# Tuning a minibinder against a DUF1871 domain

A loop glutamate, close in sequence to a run of valines, leucine and aspartates, marks this site on the DUF1871 domain-containing protein from Actinomycetes. A 92-residue minibinder faces it, mainly with two helices. All structures and outcomes here come from computational prediction, and real binding may differ.

Target sequence: MRAAEIEDNLKYLLNQWDPVGVADLVDDEYECLVAPLLTRLGAGAGRAEVSEFLWTELEGHFGLNPYHHREHYGVDGLADRLVAWWAAVAEA

Starting binder: MEETRIVRISENLTVEIRMREDIDEDGELVYVIEVEIVDRKTGERVEVEFELFNAPVLNQAERIARKLKKQGADFETLKKFAERLEENLGKQ

Modelled complex:
Amino acid sequence: MRAAEIEDNLKYLLNQWDPVGVADLVDDEYECLVAPLLTRLGAGAGRAEVSEFLWTELEGHFGLNPYHHREHYGVDGLADRLVAWWAAVAEA
Amino acid sequence: MEETRIVRISENLTVEIRMREDIDEDGELVYVIEVEIVDRKTGERVEVEFELFNAPVLNQAERIARKLKKQGADFETLKKFAERLEENLGKQ
């Protein structure tokens, strides 16, 4: 799979996740997460590391409410999907 | 302790985002966010207000508003934007 196709697939997954709720209004809101996620996944990051990265970004960059559990925003669920997706990409 | 971000979407259409500190009923520091959209040509306006525990949302809201400006967003799209911020980022 080409690098551009990998990036587009990841953007699609992030836009489907859409914790801020604006993906139908802007399609590049989560683009800033693509390179950091690919770096971590390429280095072998598992679910826990991906979940912690996503949560840190939601709180610090996206300003989400820290008193909600990370599962309110679907963080662990997305992390599972990303690790599984990356395993499939790496086998191709 | 009030911060204001103003994004002039077009000649007659403005998004203003204001943040101030306040204390909630449990004595916790909260940030009160107001998002006001004004269309000076039609006289239409909407304002949403929500509380949260996390100040970075001001920067997040401004970033999205500037992306909406680049897309040429109309009043209805900006109204959806304000409502999504209140719905997805406000305290519950």
């Amino acid at each position: 799979m080409r690098a551009a196709e990998i990036e587009d697939n990841l953007k699609y997954l992030l836009n489907q996740w859409d914790p801020v709720g604006v993906a139908d209004l802007v399609d590049d809101e989560y683009e800033c997460l693509v390179a950091p996620l690919l770096t971590r996944l390429g280095a072998g990051a598992g679910r826990a590391e991906v979940s912690e990265f996503l949560w840190t970004e939601l709180e610090g960059h996206f300003g989400l409410n820290p008193y909600h559990h990370r599962e309110h925003y679907g963080v662990d669920g997305l992390a599972d999907r990303l690790v599984a997706w990356w395993a499939a990409v790496a086998e191709a | 302790m009030e911060e204001t971000r103003i994004v002039r979407i077009s000649e007659n259409l403005t998004v203003e985002i204001r943040m101030r500190e306040d204390i909630d009923e449990d004595g916790e520091l909260v940030y009160v966010i107001e998002v006001e959209i004004v269309d000076r040509k039609t006289g239409e306006r909407v304002e949403v207000e929500f509380e949260l525990f996390n100040a970075p949302v001001l920067n997040q809201a401004e970033r999205i508003a500037r992306k909406l400006k680049k897309q040429g967003a109309d009043f209805e799209t900006l109204k959806k934007f304000a409502e999504r911020l209140e719905e997805n980022l406000g305290k519950q």

That glutamate is the target's Glu29. Every substitution is in the binder, and each mutant is made from and compared with the incumbent, the best design so far.

## Leucine 68 to histidine, lysine 91 to arginine

This pair is a large predicted loss, leaving no reliable pose. Leu68, in the first helix, rests on the target's Leu25 and Val26, while the loop residue Lys91 only grazes the target's Asn65. A polar ring may suit that greasy patch poorly, though the substitutions are not separated.

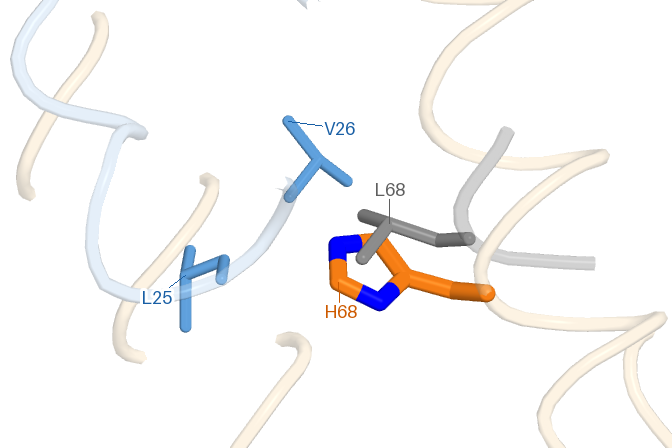
Leucine 68 to histidine beside Leu25 and Val26, with the old side chain gray, the new one orange and target residues blue. These views use one predicted model apiece and draw its polar contacts as dashes; some don't hold up in repeat predictions, and the text doesn't count them.

## Lysine 67 to asparagine

The mutant is far inferior by the score and cannot be placed confidently. From the first helix, Lys67 lies against the target's Val26 and Asp28, hydrogen-bonds to the Asp28 backbone and forms salt bridges with Asp28 and Glu29. Asparagine probably lacks both the reach and the charge.

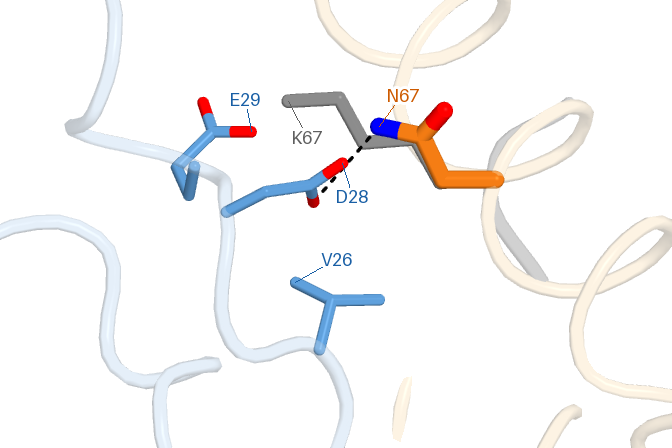
Lysine 67 to asparagine, with the target's Val26, Asp28 and Glu29.

## Isoleucine 64 to valine, phenylalanine 81 to isoleucine

A large predicted loss follows, with no dependable pose. Ile64, in the first helix, packs against the target's Val22 and Glu29; Phe81, in the second, just brushes the target's Leu25. Both side chains shrink, which could loosen the interface or the binder's own packing.

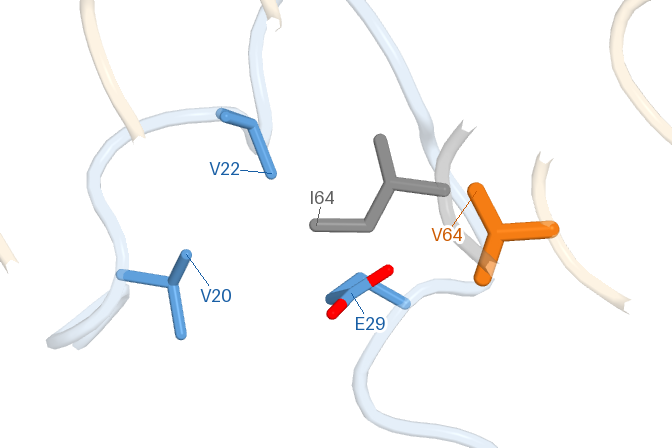
Isoleucine 64 to valine, near the target's Val20, Val22 and Glu29.

## Valine 57 to serine, asparagine 88 to glutamate

By the score this mutant is far inferior, and its placement is uncertain. Val57, in the first helix, covers the target's Gly63, and Asn88, in the second, hydrogen-bonds to the target's Val20 backbone. Serine offers less nonpolar surface, and glutamate cannot donate a hydrogen bond; either might be responsible.

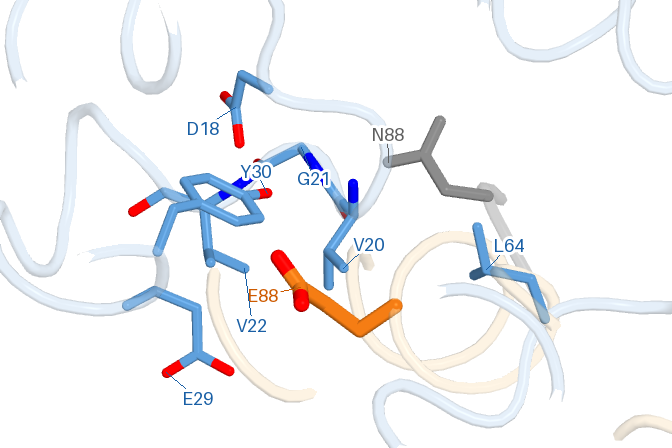
Asparagine 88 to glutamate, laid onto the earlier design's pose, near the target's Asp18, Val20, Gly21 and Glu29.

## Glutamine 60 to glutamate, leucine 68 to phenylalanine

The result is a large predicted loss without a trustworthy pose. Gln60, in the first helix, hydrogen-bonds to the target's Glu29 and leans on its Phe62. Glutamate would set acid against acid, a plausible cause, although the bulkier ring at 68 may contribute.

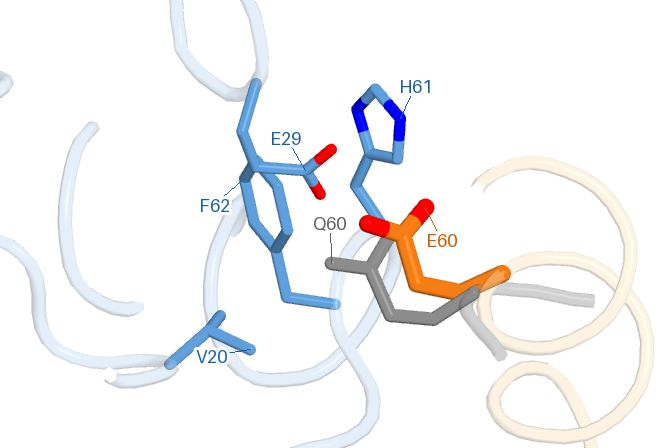
Glutamine 60 to glutamate, with the target's Glu29, His61 and Phe62.

## Glutamine 60 to threonine

This is a predicted gain, and the mutant becomes the incumbent. Thr60 gives up the bond to the target's Glu29 and hydrogen-bonds to its Phe62 backbone. The binder's Arg63 trades a bond to the target's His61 backbone for a salt bridge with Glu29, and Ile64 now also touches the target's Val26. The shorter side chain seems to free Glu29 for a charged partner.

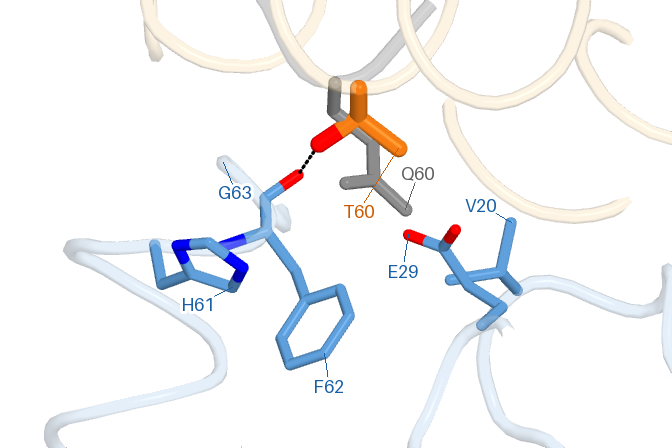
Glutamine 60 to threonine, with the target's Glu29, His61, Phe62 and Gly63.

## Glutamine 71 to glutamate, arginine 84 to methionine

The pair is inferior by the score. In the first helix, Gln71 hydrogen-bonds to the target's Leu25 backbone, whereas glutamate hardly makes contact. In the second, Arg84 bonds to the target's Gly21 backbone and pairs with its Asp24; methionine merely rests on Leu25. The binder's Asn88 also stops packing on the target's Val20. The new nonpolar contact apparently cannot repay these losses.

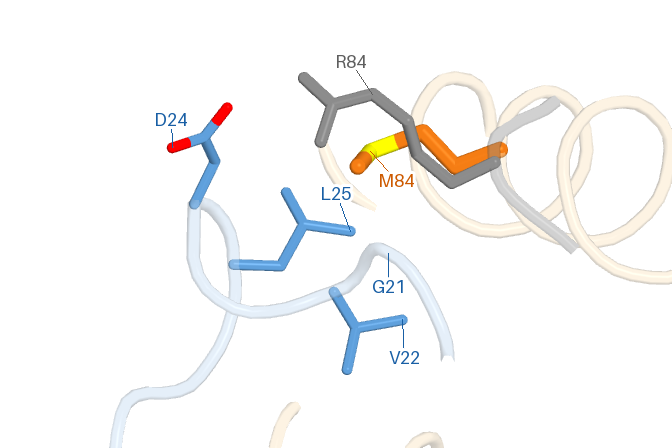
Arginine 84 to methionine, with the target's Gly21, Asp24 and Leu25.

## Glutamate 28 to arginine, phenylalanine 81 to lysine

Here the predicted loss is large, and no convincing pose emerges. The binder's Glu28, on a strand, hydrogen-bonds to the target's Tyr67, and arginine reverses its charge. Phe81 scarcely meets the target, so lysine there might instead disturb the binder's fold.

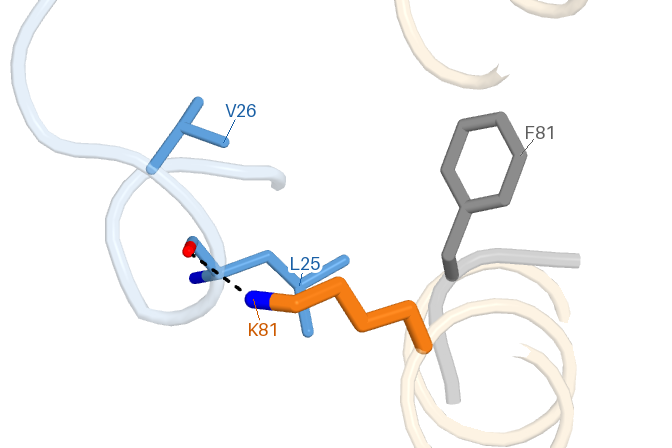
Phenylalanine 81 to lysine, near the target's Leu25 and Val26.

## Asparagine 88 to glutamine

The score is essentially unchanged, and the incumbent stays. Gln88 loses the hydrogen bond to the target's Val20 backbone but packs against both Val20 and Gly21. The added contact may offset the missing bond.

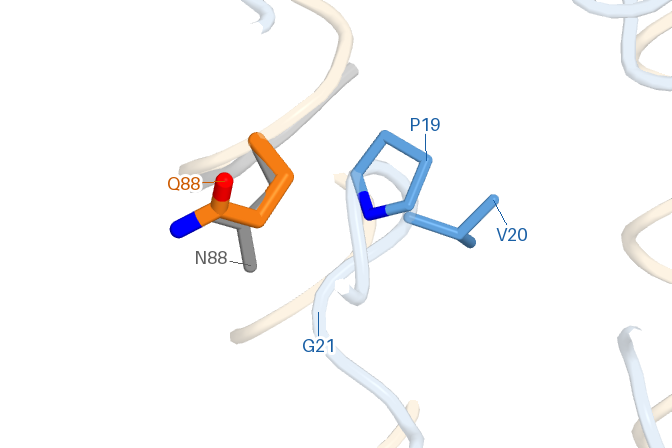
Asparagine 88 to glutamine, with the target's Pro19, Val20 and Gly21.

## Arginine 63 to glutamine, lysine 91 to glutamine

Together these bring a large predicted loss. Position 63, in the first helix, loses its salt bridge to the target's Glu29 and keeps no steady contact, while position 91 remains marginal. That points toward Arg63 without isolating it. New contacts, from the binder's Arg84 to the target's Gly21 and from the Asn88 backbone to the target's Tyr73, do not compensate.

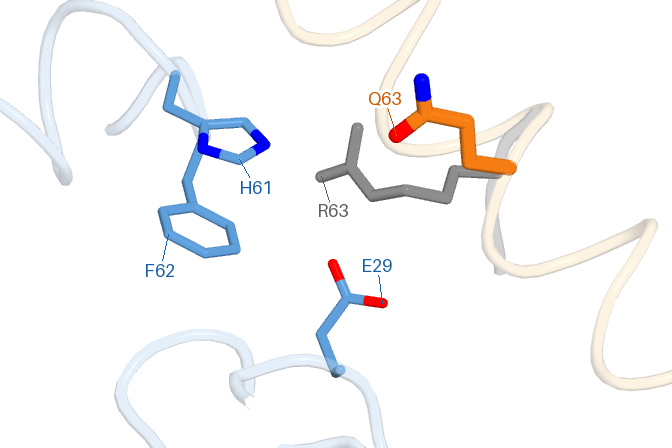
Arginine 63 to glutamine, with the target's Glu29, His61 and Phe62.

## Arginine 63 to lysine

Lysine is far inferior by the score. It keeps the salt bridge to the target's Glu29, so the contacts do not explain the drop. Charge alone appears insufficient; arginine's longer reach and flat guanidinium group may matter.

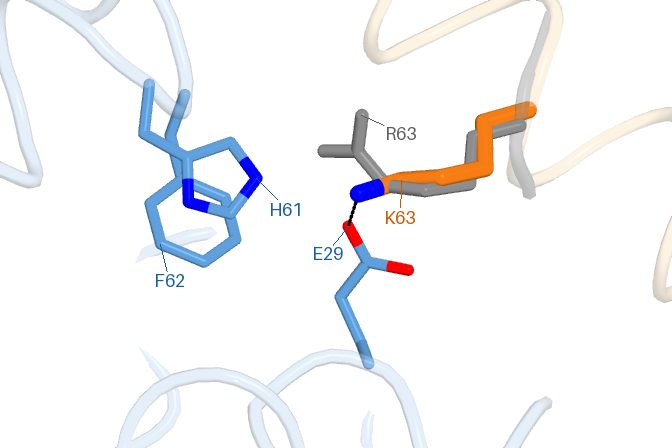
Arginine 63 to lysine, beside the target's Glu29, His61 and Phe62.

## Leucine 68 to phenylalanine, asparagine 88 to methionine

This combination is a predicted loss. Phe68 still lies on the target's Leu25 and Val26. Met88 packs on the target's Val20 and Gly21 without the backbone bond, and the binder's Phe53 slips off the target's Pro66. Since Gln88 sheds the same bond at no evident cost, the ring's bulk or methionine's lack of polarity are likelier explanations.

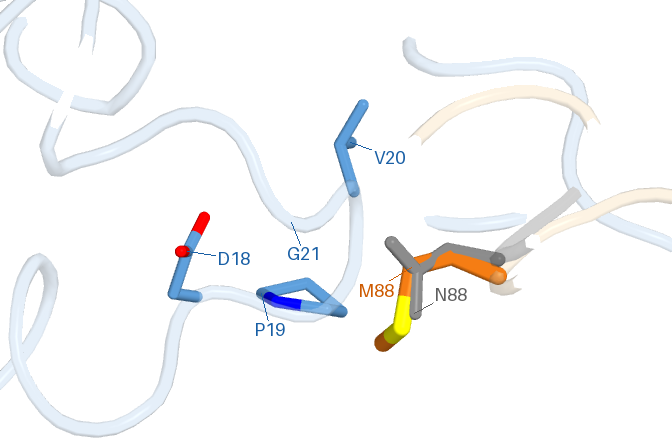
Asparagine 88 to methionine, with the target's Pro19, Val20 and Gly21.

## Lysine 80 to glutamate

Reversing this charge leaves the score about level, and it is not kept. Both side chains pack from the second helix onto the target's Leu25, although glutamate brings a like charge near the target's Asp24. The aliphatic stem presumably matters more than the tip.

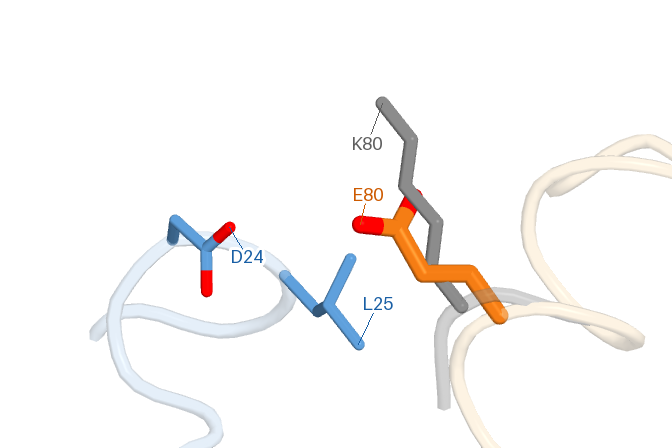
Lysine 80 to glutamate, with the target's Asp24 and Leu25.

## Arginine 63 to tyrosine

Tyrosine gives a large predicted loss and no credible pose. Its ring cannot form a salt bridge with the target's Glu29. Taken with lysine, this suggests that the position needs arginine's shape as well as its charge.

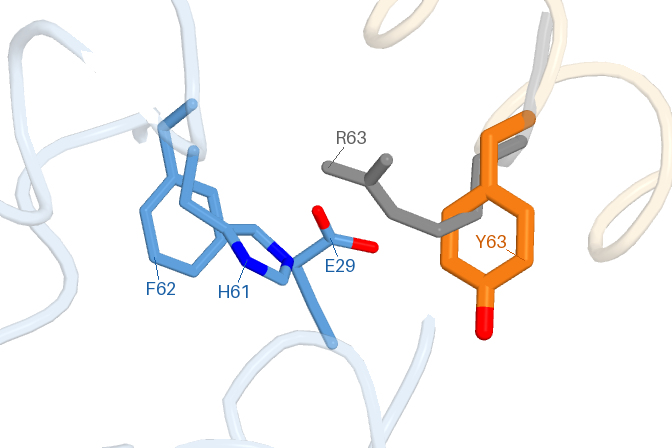
Arginine 63 to tyrosine, near the target's Glu29, His61 and Phe62.

## Glutamate 28 to asparagine

The prediction shows no real change, so the incumbent stands. The hydrogen bond to the target's Tyr67 disappears with nothing steady in its place. That bond looks dispensable, so the earlier double mutant more likely suffered from Lys81 or from arginine itself.

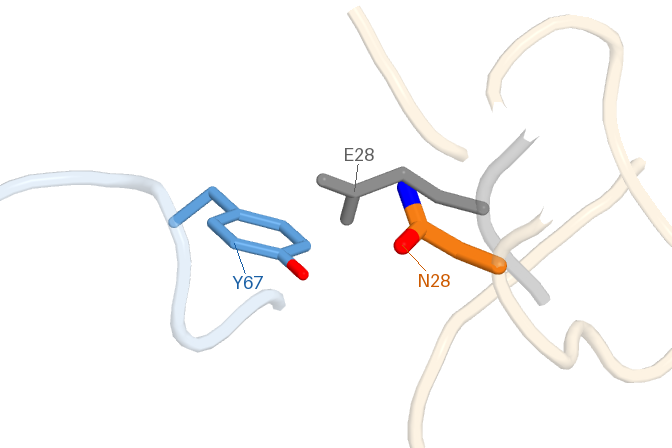
The binder's glutamate 28 to asparagine, beside the target's Tyr67.

## Proline 56 to alanine, lysine 91 to arginine

This mutant is superior by the score and takes over as incumbent. In the first helix, Pro56 skims the target's Glu59 through Gly63, and alanine skims only Glu59, Gly60 and Gly63. Position 91 still just grazes the target's Asn65. The binder's Arg63 regains its bond to the target's His61 backbone, perhaps because alanine lets the helix settle, but neither substitution can be credited alone. Arg91 is tolerated here, which casts suspicion on His68 in the first mutant.

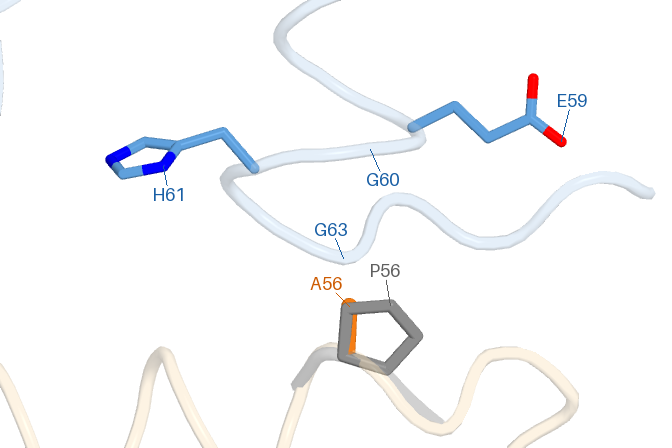
Proline 56 to alanine, with the target's Glu59, Gly60, His61 and Gly63.

## Arginine 45 to leucine

The score barely moves, and the substitution is dropped. Neither side chain at this strand position makes steady contact with the target, consistent with the neutral result.

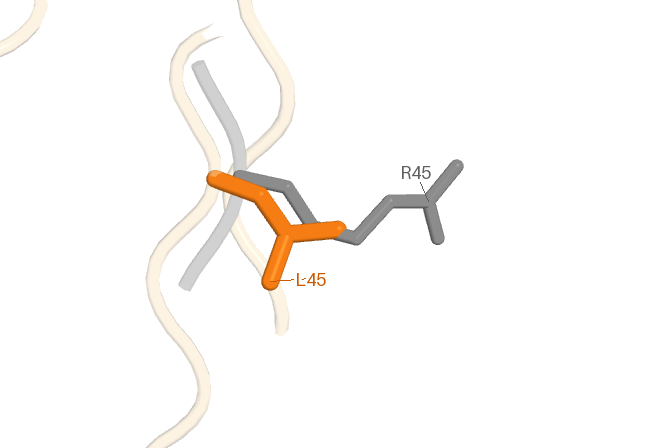
Arginine 45 to leucine, with no target residue close enough to be drawn.

## The final design

The best design carries proline 56 to alanine, glutamine 60 to threonine and lysine 91 to arginine. It is far superior to the start by the score, with a confidently predicted interface.

Final binder: MEETRIVRISENLTVEIRMREDIDEDGELVYVIEVEIVDRKTGERVEVEFELFNAAVLNTAERIARKLKKQGADFETLKKFAERLEENLGRQ

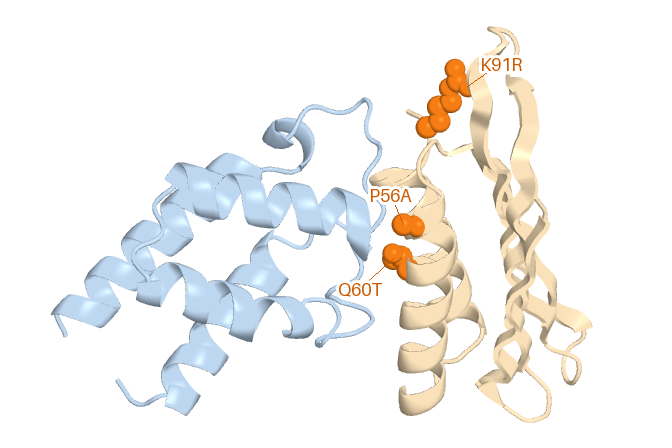
The final complex, with the target pale blue, the binder pale orange and side chains that differ from the start as orange spheres.

## What this target wants

The predictions favor two basic side chains around the target's Glu29: arginine specifically at binder position 63, and lysine at 67. Beside them, threonine at 60 suits the backbone of the target's His61 and Phe62.

The target's Val22, Leu25 and Val26 appear to want aliphatic partners, the binder's Ile64 and Leu68. Around these, the binder's Gln71 and Arg84 bond to the target's loop backbone, and Arg84 pairs with the target's Asp24. Val57 and Phe81 also seem worth keeping, although the evidence for all six comes from paired substitutions. The binder's Phe53, Asn54 and Leu89 contact the target's loop around Leu64 and Pro66 but are untested.

The predictions argue against replacing Arg63 or shortening Lys67 and, less firmly, against an acid at 60 or a ring at 68. They leave room for asparagine at binder position 28, leucine at 45, glutamate at 80 and glutamine at 88.